Designing a nanobody against a bacterial DUF4160 protein

The target, a bacterial DUF4160 domain-containing protein: MPTISMFYGIIISMFFEIREKHHLPHIHVRYQGYRASISIDDAALLAGELPPKQLRMVQVWVDLHREELLADWELAKEGVELFRIDPLK

The starting nanobody, numbered sequentially along its chain: QLQLVESGGGLVQPGGSLRLSCEASGFSVSTSGVYWYRQAPGKQRELVAFILRSGRTAYADSVKGRFTISRDNAKNTVYLQMNSLRPEDTAIYYCAKFELIRGELIKYWGKGTPVTVSS

Computed backbone of the complex, before any changes:
Amino acid sequence: MPTISMFYGIIISMFFEIREKHHLPHIHVRYQGYRASISIDDAALLAGELPPKQLRMVQVWVDLHREELLADWELAKEGVELFRIDPLK
Amino acid sequence: QLQLVESGGGLVQPGGSLRLSCEASGFSVSTSGVYWYRQAPGKQRELVAFILRSGRTAYADSVKGRFTISRDNAKNTVYLQMNSLRPEDTAIYYCAKFELIRGELIKYWGKGTPVTVSS
Repeated sequence: MPTISMFYGIIISMFFEIREKHHLPHIHVRYQGYRASISIDDAALLAGELPPKQLRMVQVWVDLHREELLADWELAKEGVELFRIDPLK
Repeated sequence: QLQLVESGGGLVQPGGSLRLSCEASGFSVSTSGVYWYRQAPGKQRELVAFILRSGRTAYADSVKGRFTISRDNAKNTVYLQMNSLRPEDTAIYYCAKFELIRGELIKYWGKGTPVTVSS
């Protein structure tokens, strides 16, 4: 699963999977054994869970980088290499 | 009102070149990403290239090294330079812009410009 950003122990990855139950543009998030899927469109938690602080950090990061995330999603649909997105500062 | 108008398509021989233009109105190409897609008969629309507001570009693997996307902010226009054209590049080429409205991703499309690569 390609990693596109990493910050404060949070790992962000993206891939397009035909059999995945979510068709909306989304990311996969890992943090200390937690896993979550988060919508790019509105930063909503789609599946799994994160501790409240990390969820809030990911949601802010999504809001800041939405254009880049949507572009990576288009690349993922085509099976093309994704670009890295700047971490949350 | 938001508009995207493609031009520059035509008939070209294999190995030839074309430059497509996407003239935008109702938004600035300097503040919003613009995407090129293509659709061959009987096939799904596929991504070709994009240029984001930051200037970041990317290309589909099938066109990488042959196509170059660029923009002219003064003319509010995005270009797709297509070199070393092949018959499989034959398609209608569309430019597009994405916008989020009430949590829904809306794609605005131009009418398309046809490209035919044939002997």

Every structure and binding outcome here comes from prediction, not measurement.

Q: Before we order the nanobody with G33→R and L100→F, is the pair predicted to hurt binding?

A: Yes, predicted binding suffers badly. In the starting design, G33 in CDR1 hydrogen-bonds through its backbone to target E67, while L100 in CDR3 rests against target D41 and R66. The variant has no reliable binding pose. Either larger side chain could crowd the interface, so neither can be singled out.

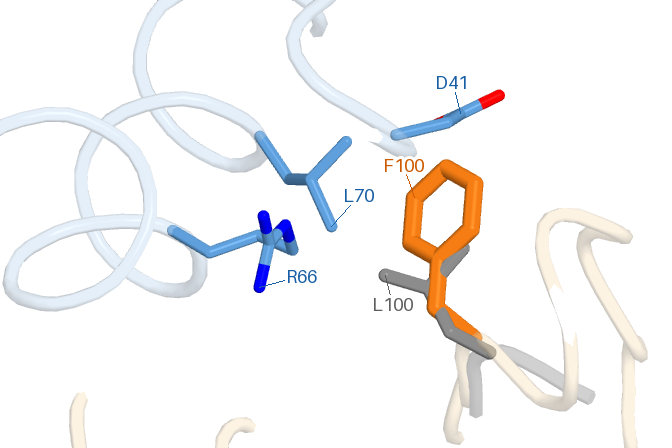
L100→F overlaid on the earlier pose, with the old side chain gray, the new one orange, and target D41, R66 and L70 blue. Here and below, any dashes link polar atoms that lie close in one sampled model; the text follows the consensus of the predictions, so the two can differ.

Q: If L52→K were made, would you expect a stronger or weaker binder?

A: Much weaker, by prediction. L52 in CDR2 lies against target E67, E68 and A71. Lysine might seem a natural partner for two glutamates, but no convincing complex emerges. The position may need leucine's nonpolar packing more than a positive charge.

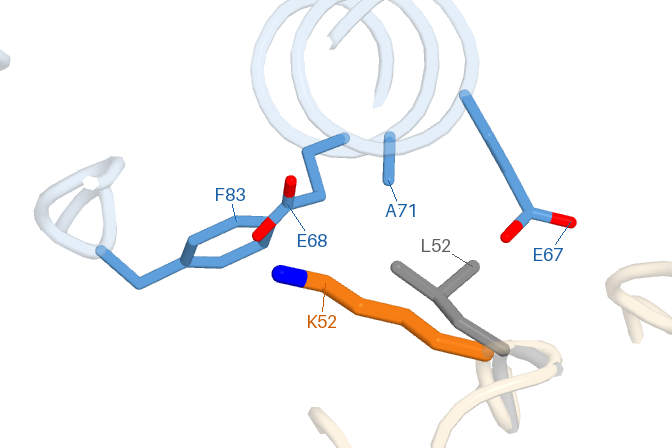
L52→K overlaid on the earlier pose beside target E67, E68, A71 and F83.

Q: Is predicted binding better after F50→W, or not?

A: Not. It's far worse. F50 in CDR2 covers a hydrophobic patch formed by target A71, L75 and F83. With tryptophan, the nanobody's placement becomes uncertain, perhaps because the double ring is too bulky.

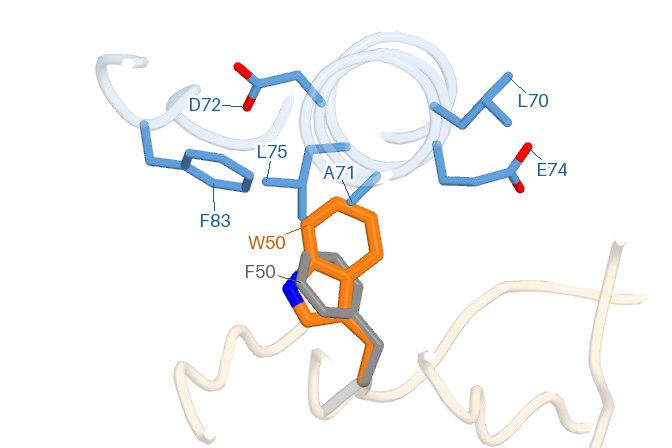
F50→W overlaid on the earlier pose near target A71, L75 and F83.

Q: Is F50→G predicted to be affinity-enhancing, affinity-reducing or affinity-neutral?

A: Sharply affinity-reducing, in the model. Glycine leaves no side chain to cover that same patch, and no clear pose remains. Too little bulk seems as damaging here as too much.

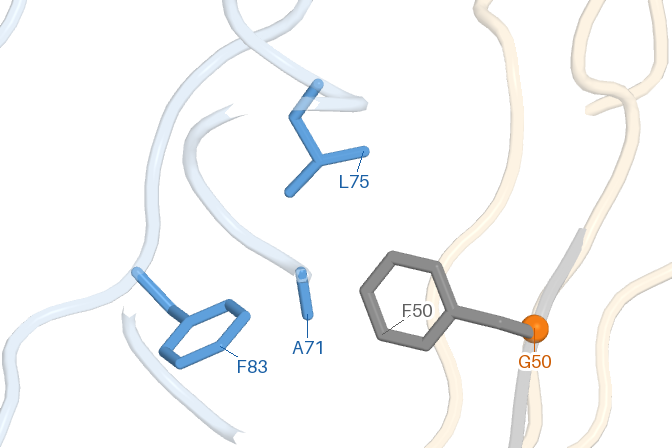
F50→G overlaid on the earlier pose facing target A71, L75 and F83.

Q: Would the variant with S32→M and R53→Y be a stronger or weaker candidate?

A: Far weaker, the prediction suggests. S32 in CDR1 only grazes target E67, whereas R53 in CDR2 holds it through packing, a backbone hydrogen bond and a salt bridge. With both replaced, the nanobody cannot be placed reliably, and either change could be responsible.

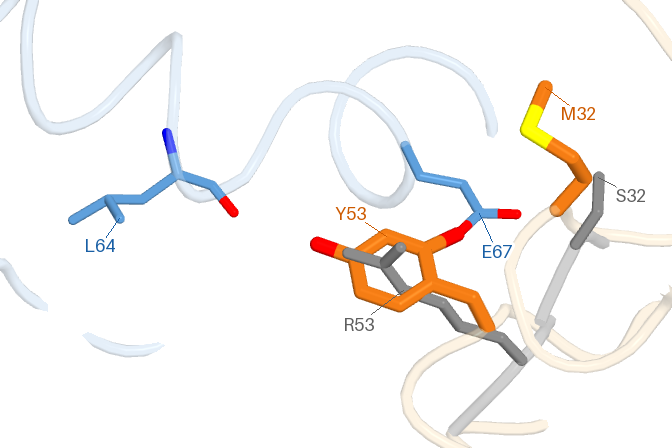
S32→M and R53→Y with target L64 and E67.

Q: Before R53→K goes on the order sheet, does it hurt predicted binding?

A: No, it's essentially neutral. Lysine keeps the backbone hydrogen bond and packing with target E67. The salt bridge there disappears, as does the one from binder R56 to target E68, so neither looks essential in this setting. The starting design remains the current lead.

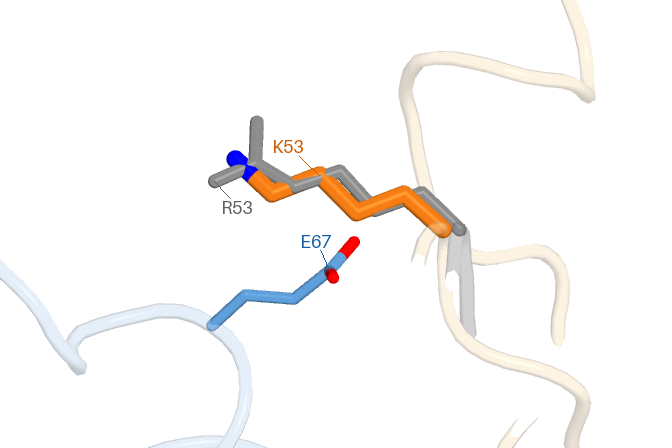
R53→K beside target E67.

Q: With F50→L, would you call the result a stronger or weaker binder?

A: Stronger, as predicted by the model, and it becomes the current lead. Leucine keeps the contacts with target A71, L75 and F83. Binder L52 and A58 now reach F83 too, and binder R56 hydrogen-bonds to the backbone of target R84. Leucine may be large enough to cover the patch yet small enough to let its neighbours settle closer.

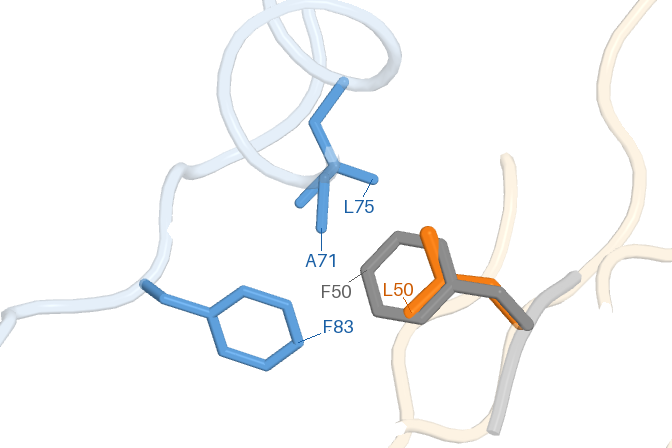
F50→L with target A71, L75 and F83.

Q: Is predicted binding better after S54→N and L105→I, or not?

A: Better, yes, and both join the current lead. In CDR2, S54 has no lasting target contact, but asparagine hydrogen-bonds to target E68. In CDR3, isoleucine keeps leucine's contact with target L70 and adds target P25, while binder G103 gains a backbone hydrogen bond to target D41. Either change, or both, could supply the gain.

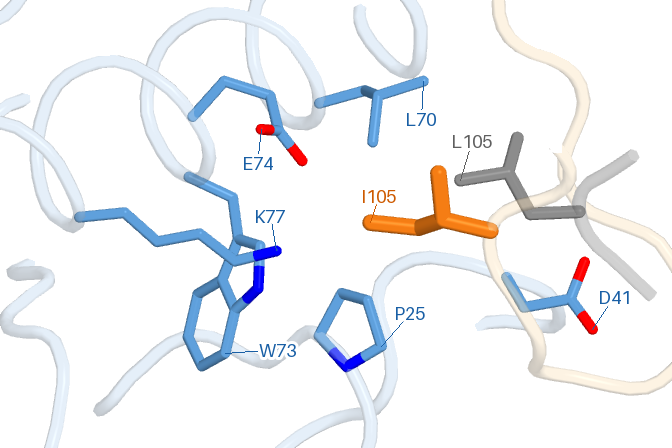
L105→I with target residues including P25, D41 and L70.

Q: How would you categorise R56→K: affinity-enhancing, affinity-reducing or affinity-neutral?

A: Affinity-reducing, by prediction. R56 in CDR2 forms a salt bridge with target E68, leans on target F83 and hydrogen-bonds to the backbone of target R84. Lysine manages all three, but binder N54 loses its hydrogen bond to E68, which may account for the decline.

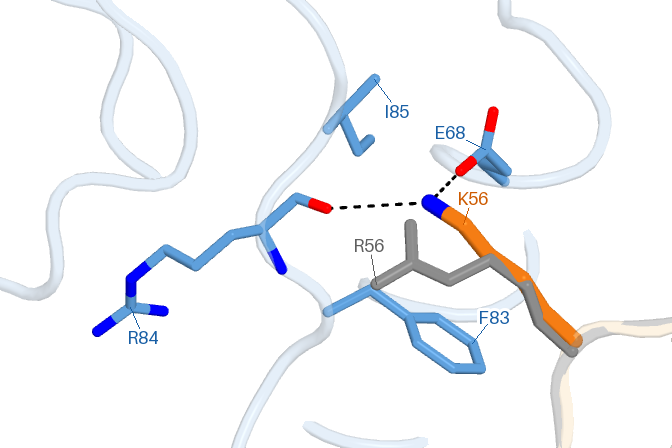
R56→K among target E68, F83, R84 and I85.

Q: Would the N54→H variant be a stronger or weaker candidate for binding?

A: Weaker, it seems from the model. Histidine gives up the hydrogen bond to target E68 and finds no stable contact of its own. Binder R53 gains a salt bridge to target E67, apparently too little to compensate.

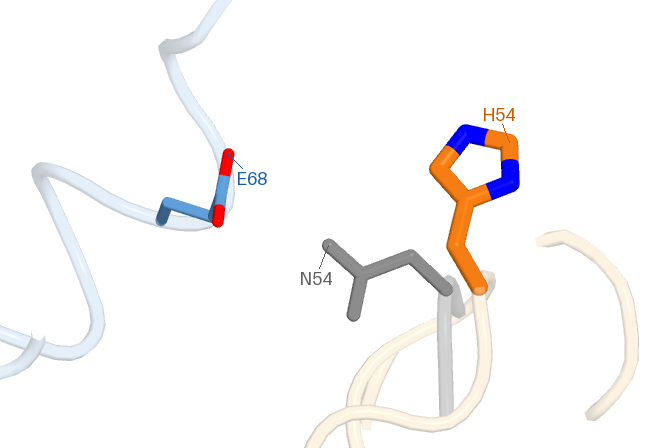
N54→H near target E68.

Q: Before we order R56→M, is it expected to hurt binding?

A: Yes, predicted binding suffers greatly. Methionine still touches target F83, but cannot reproduce arginine's polar links to target E68 and R84. Binder L52 also loses F83, and binder N54 loses E68, suggesting that arginine helps organise this stretch of CDR2.

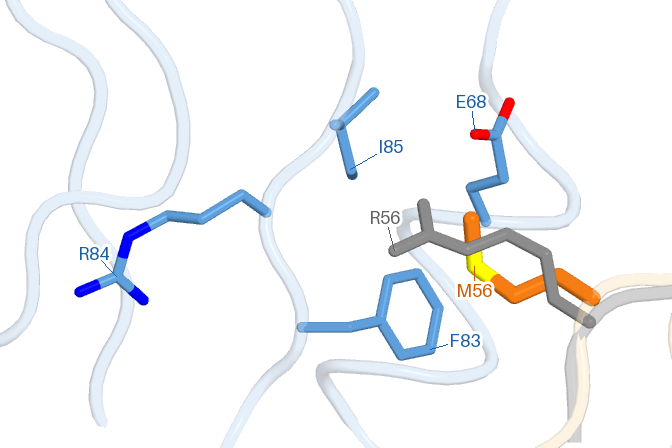
R56→M among target E68, F83, R84 and I85.

Q: If Y35→L were made, would the predicted binder be stronger or weaker?

A: Neither; it's comparable, and the change is not kept. Y35 in CDR1 rests on target E74, while the shorter leucine makes no consistent contact. In CDR3, F98 gains target L70 and I105 gains target W73, while L100 loses target R66. These shifts may roughly cancel.

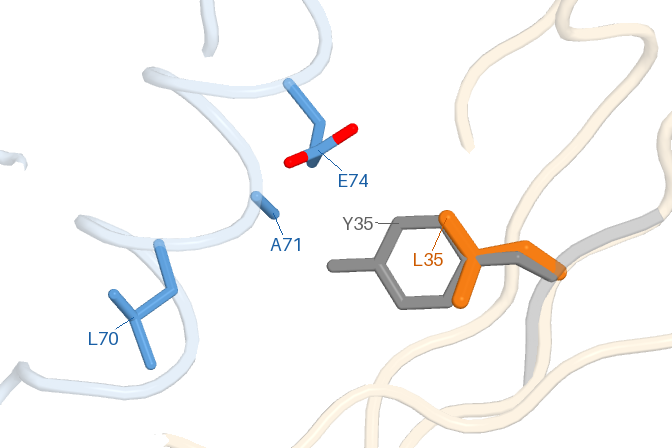
Y35→L with target L70, A71 and E74.

Q: Does R56→L make predicted binding better, or not?

A: It makes it worse. Like methionine, leucine retains target F83 but loses the links to target E68 and R84. Binder L50 and L52 both lose F83, and binder N54 again loses its hydrogen bond. The contacts don't explain why leucine costs less than methionine.

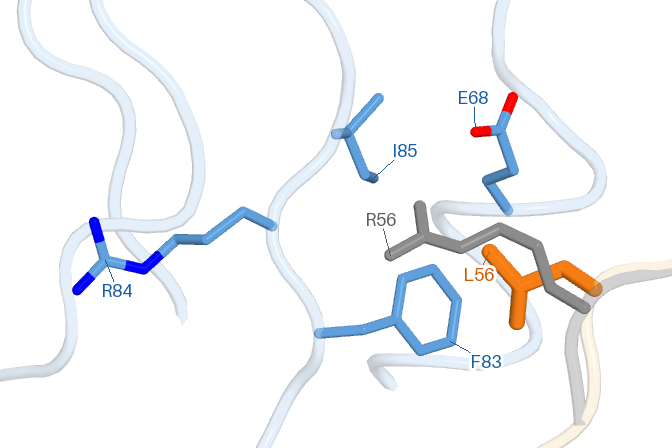
R56→L among target E68, F83, R84 and I85.

Q: Where does F98→L belong: affinity-enhancing, affinity-reducing or affinity-neutral?

A: Affinity-enhancing, by prediction, so it enters the current lead. Both side chains at this CDR3 position touch target E74, but with leucine, binder L100 also reaches target P25. Removing the ring may let the loop fit more closely.

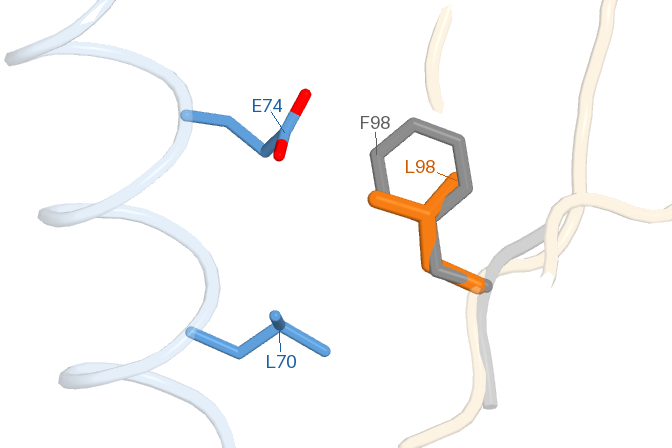
F98→L beside target L70 and E74.

Q: Would I105→V make a stronger or weaker candidate?

A: Neither; predicted binding seems equivalent, and isoleucine stays. Valine is one carbon smaller but touches the same target residues, P25 and L70. Both side chains are hydrophobic and branch near the backbone, which may make them interchangeable here.

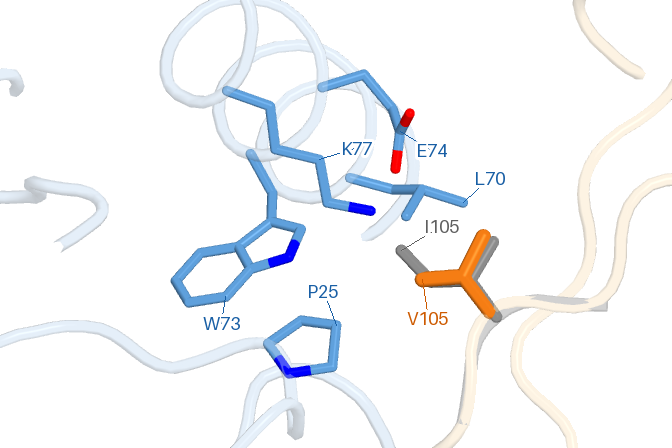
I105→V with target residues including P25, L70 and W73.

Q: Before L52→F and L98→R go on the order sheet together, do they hurt predicted binding?

A: Yes, severely. In the current lead, L52 nestles against target E67, E68, A71 and F83, and binder L98 touches target E74. The variant yields no dependable pose. The ring may crowd CDR2, or arginine may fit poorly despite the nearby glutamate, but the two effects cannot be separated.

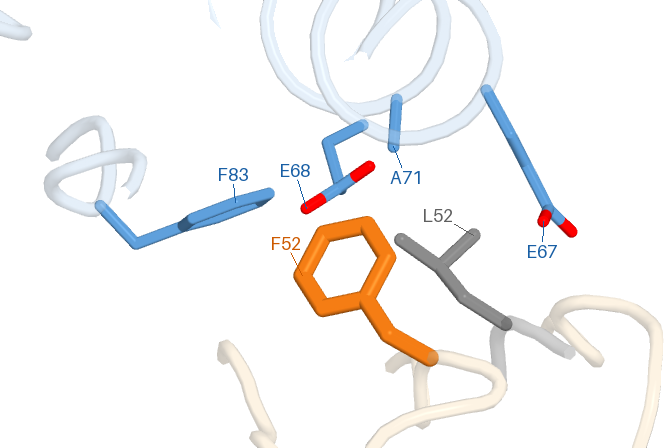
L52→F with target E67, E68, A71 and F83.

The best design carries F50→L, S54→N, F98→L and L105→I, and is predicted to bind far better than the start: QLQLVESGGGLVQPGGSLRLSCEASGFSVSTSGVYWYRQAPGKQRELVALILRNGRTAYADSVKGRFTISRDNAKNTVYLQMNSLRPEDTAIYYCAKLELIRGEIIKYWGKGTPVTVSS

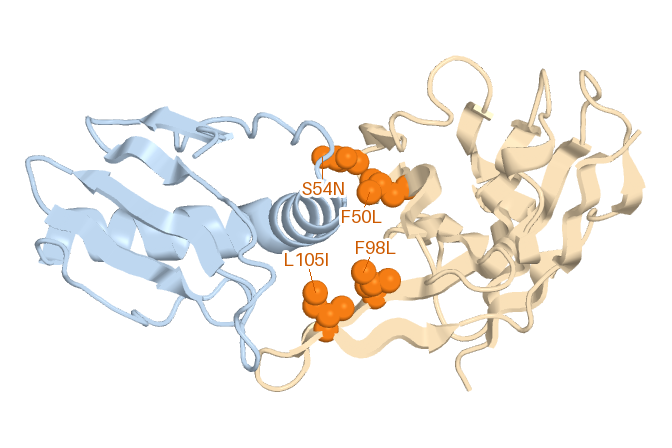
The whole final complex, with the target pale blue, the binder pale orange and the side chains that differ from the start as orange spheres.

The predictions favor a binder that covers the target's A71, L75 and F83 patch with medium-sized hydrophobic side chains, namely leucines at binder positions 50 and 52. Beside them, they favor specific polar partners: binder N54 and R56 for target E68, with the arginine also reaching the backbone of target R84. Target E67 is held by the backbones of binder G33 and R53, and lysine serves about equally well at 53.

In CDR3, the preferred side chains are aliphatic: leucine at 98 against target E74, with L100 and either isoleucine or valine at 105 over target P25 and L70. Binder Y37 and K107 add polar contacts to target E74, though neither is varied, and binder position 35 tolerates leucine.

The predictions argue against tryptophan or glycine at binder position 50, lysine at 52, histidine at 54, and lysine, methionine or leucine at 56. They also disfavor G33→R with L100→F, S32→M with R53→Y, and L52→F with L98→R, each judged only as a pair. Although this target surface is rich in glutamate, it appears to reward close fit and well-placed hydrogen bonds more than extra positive charge.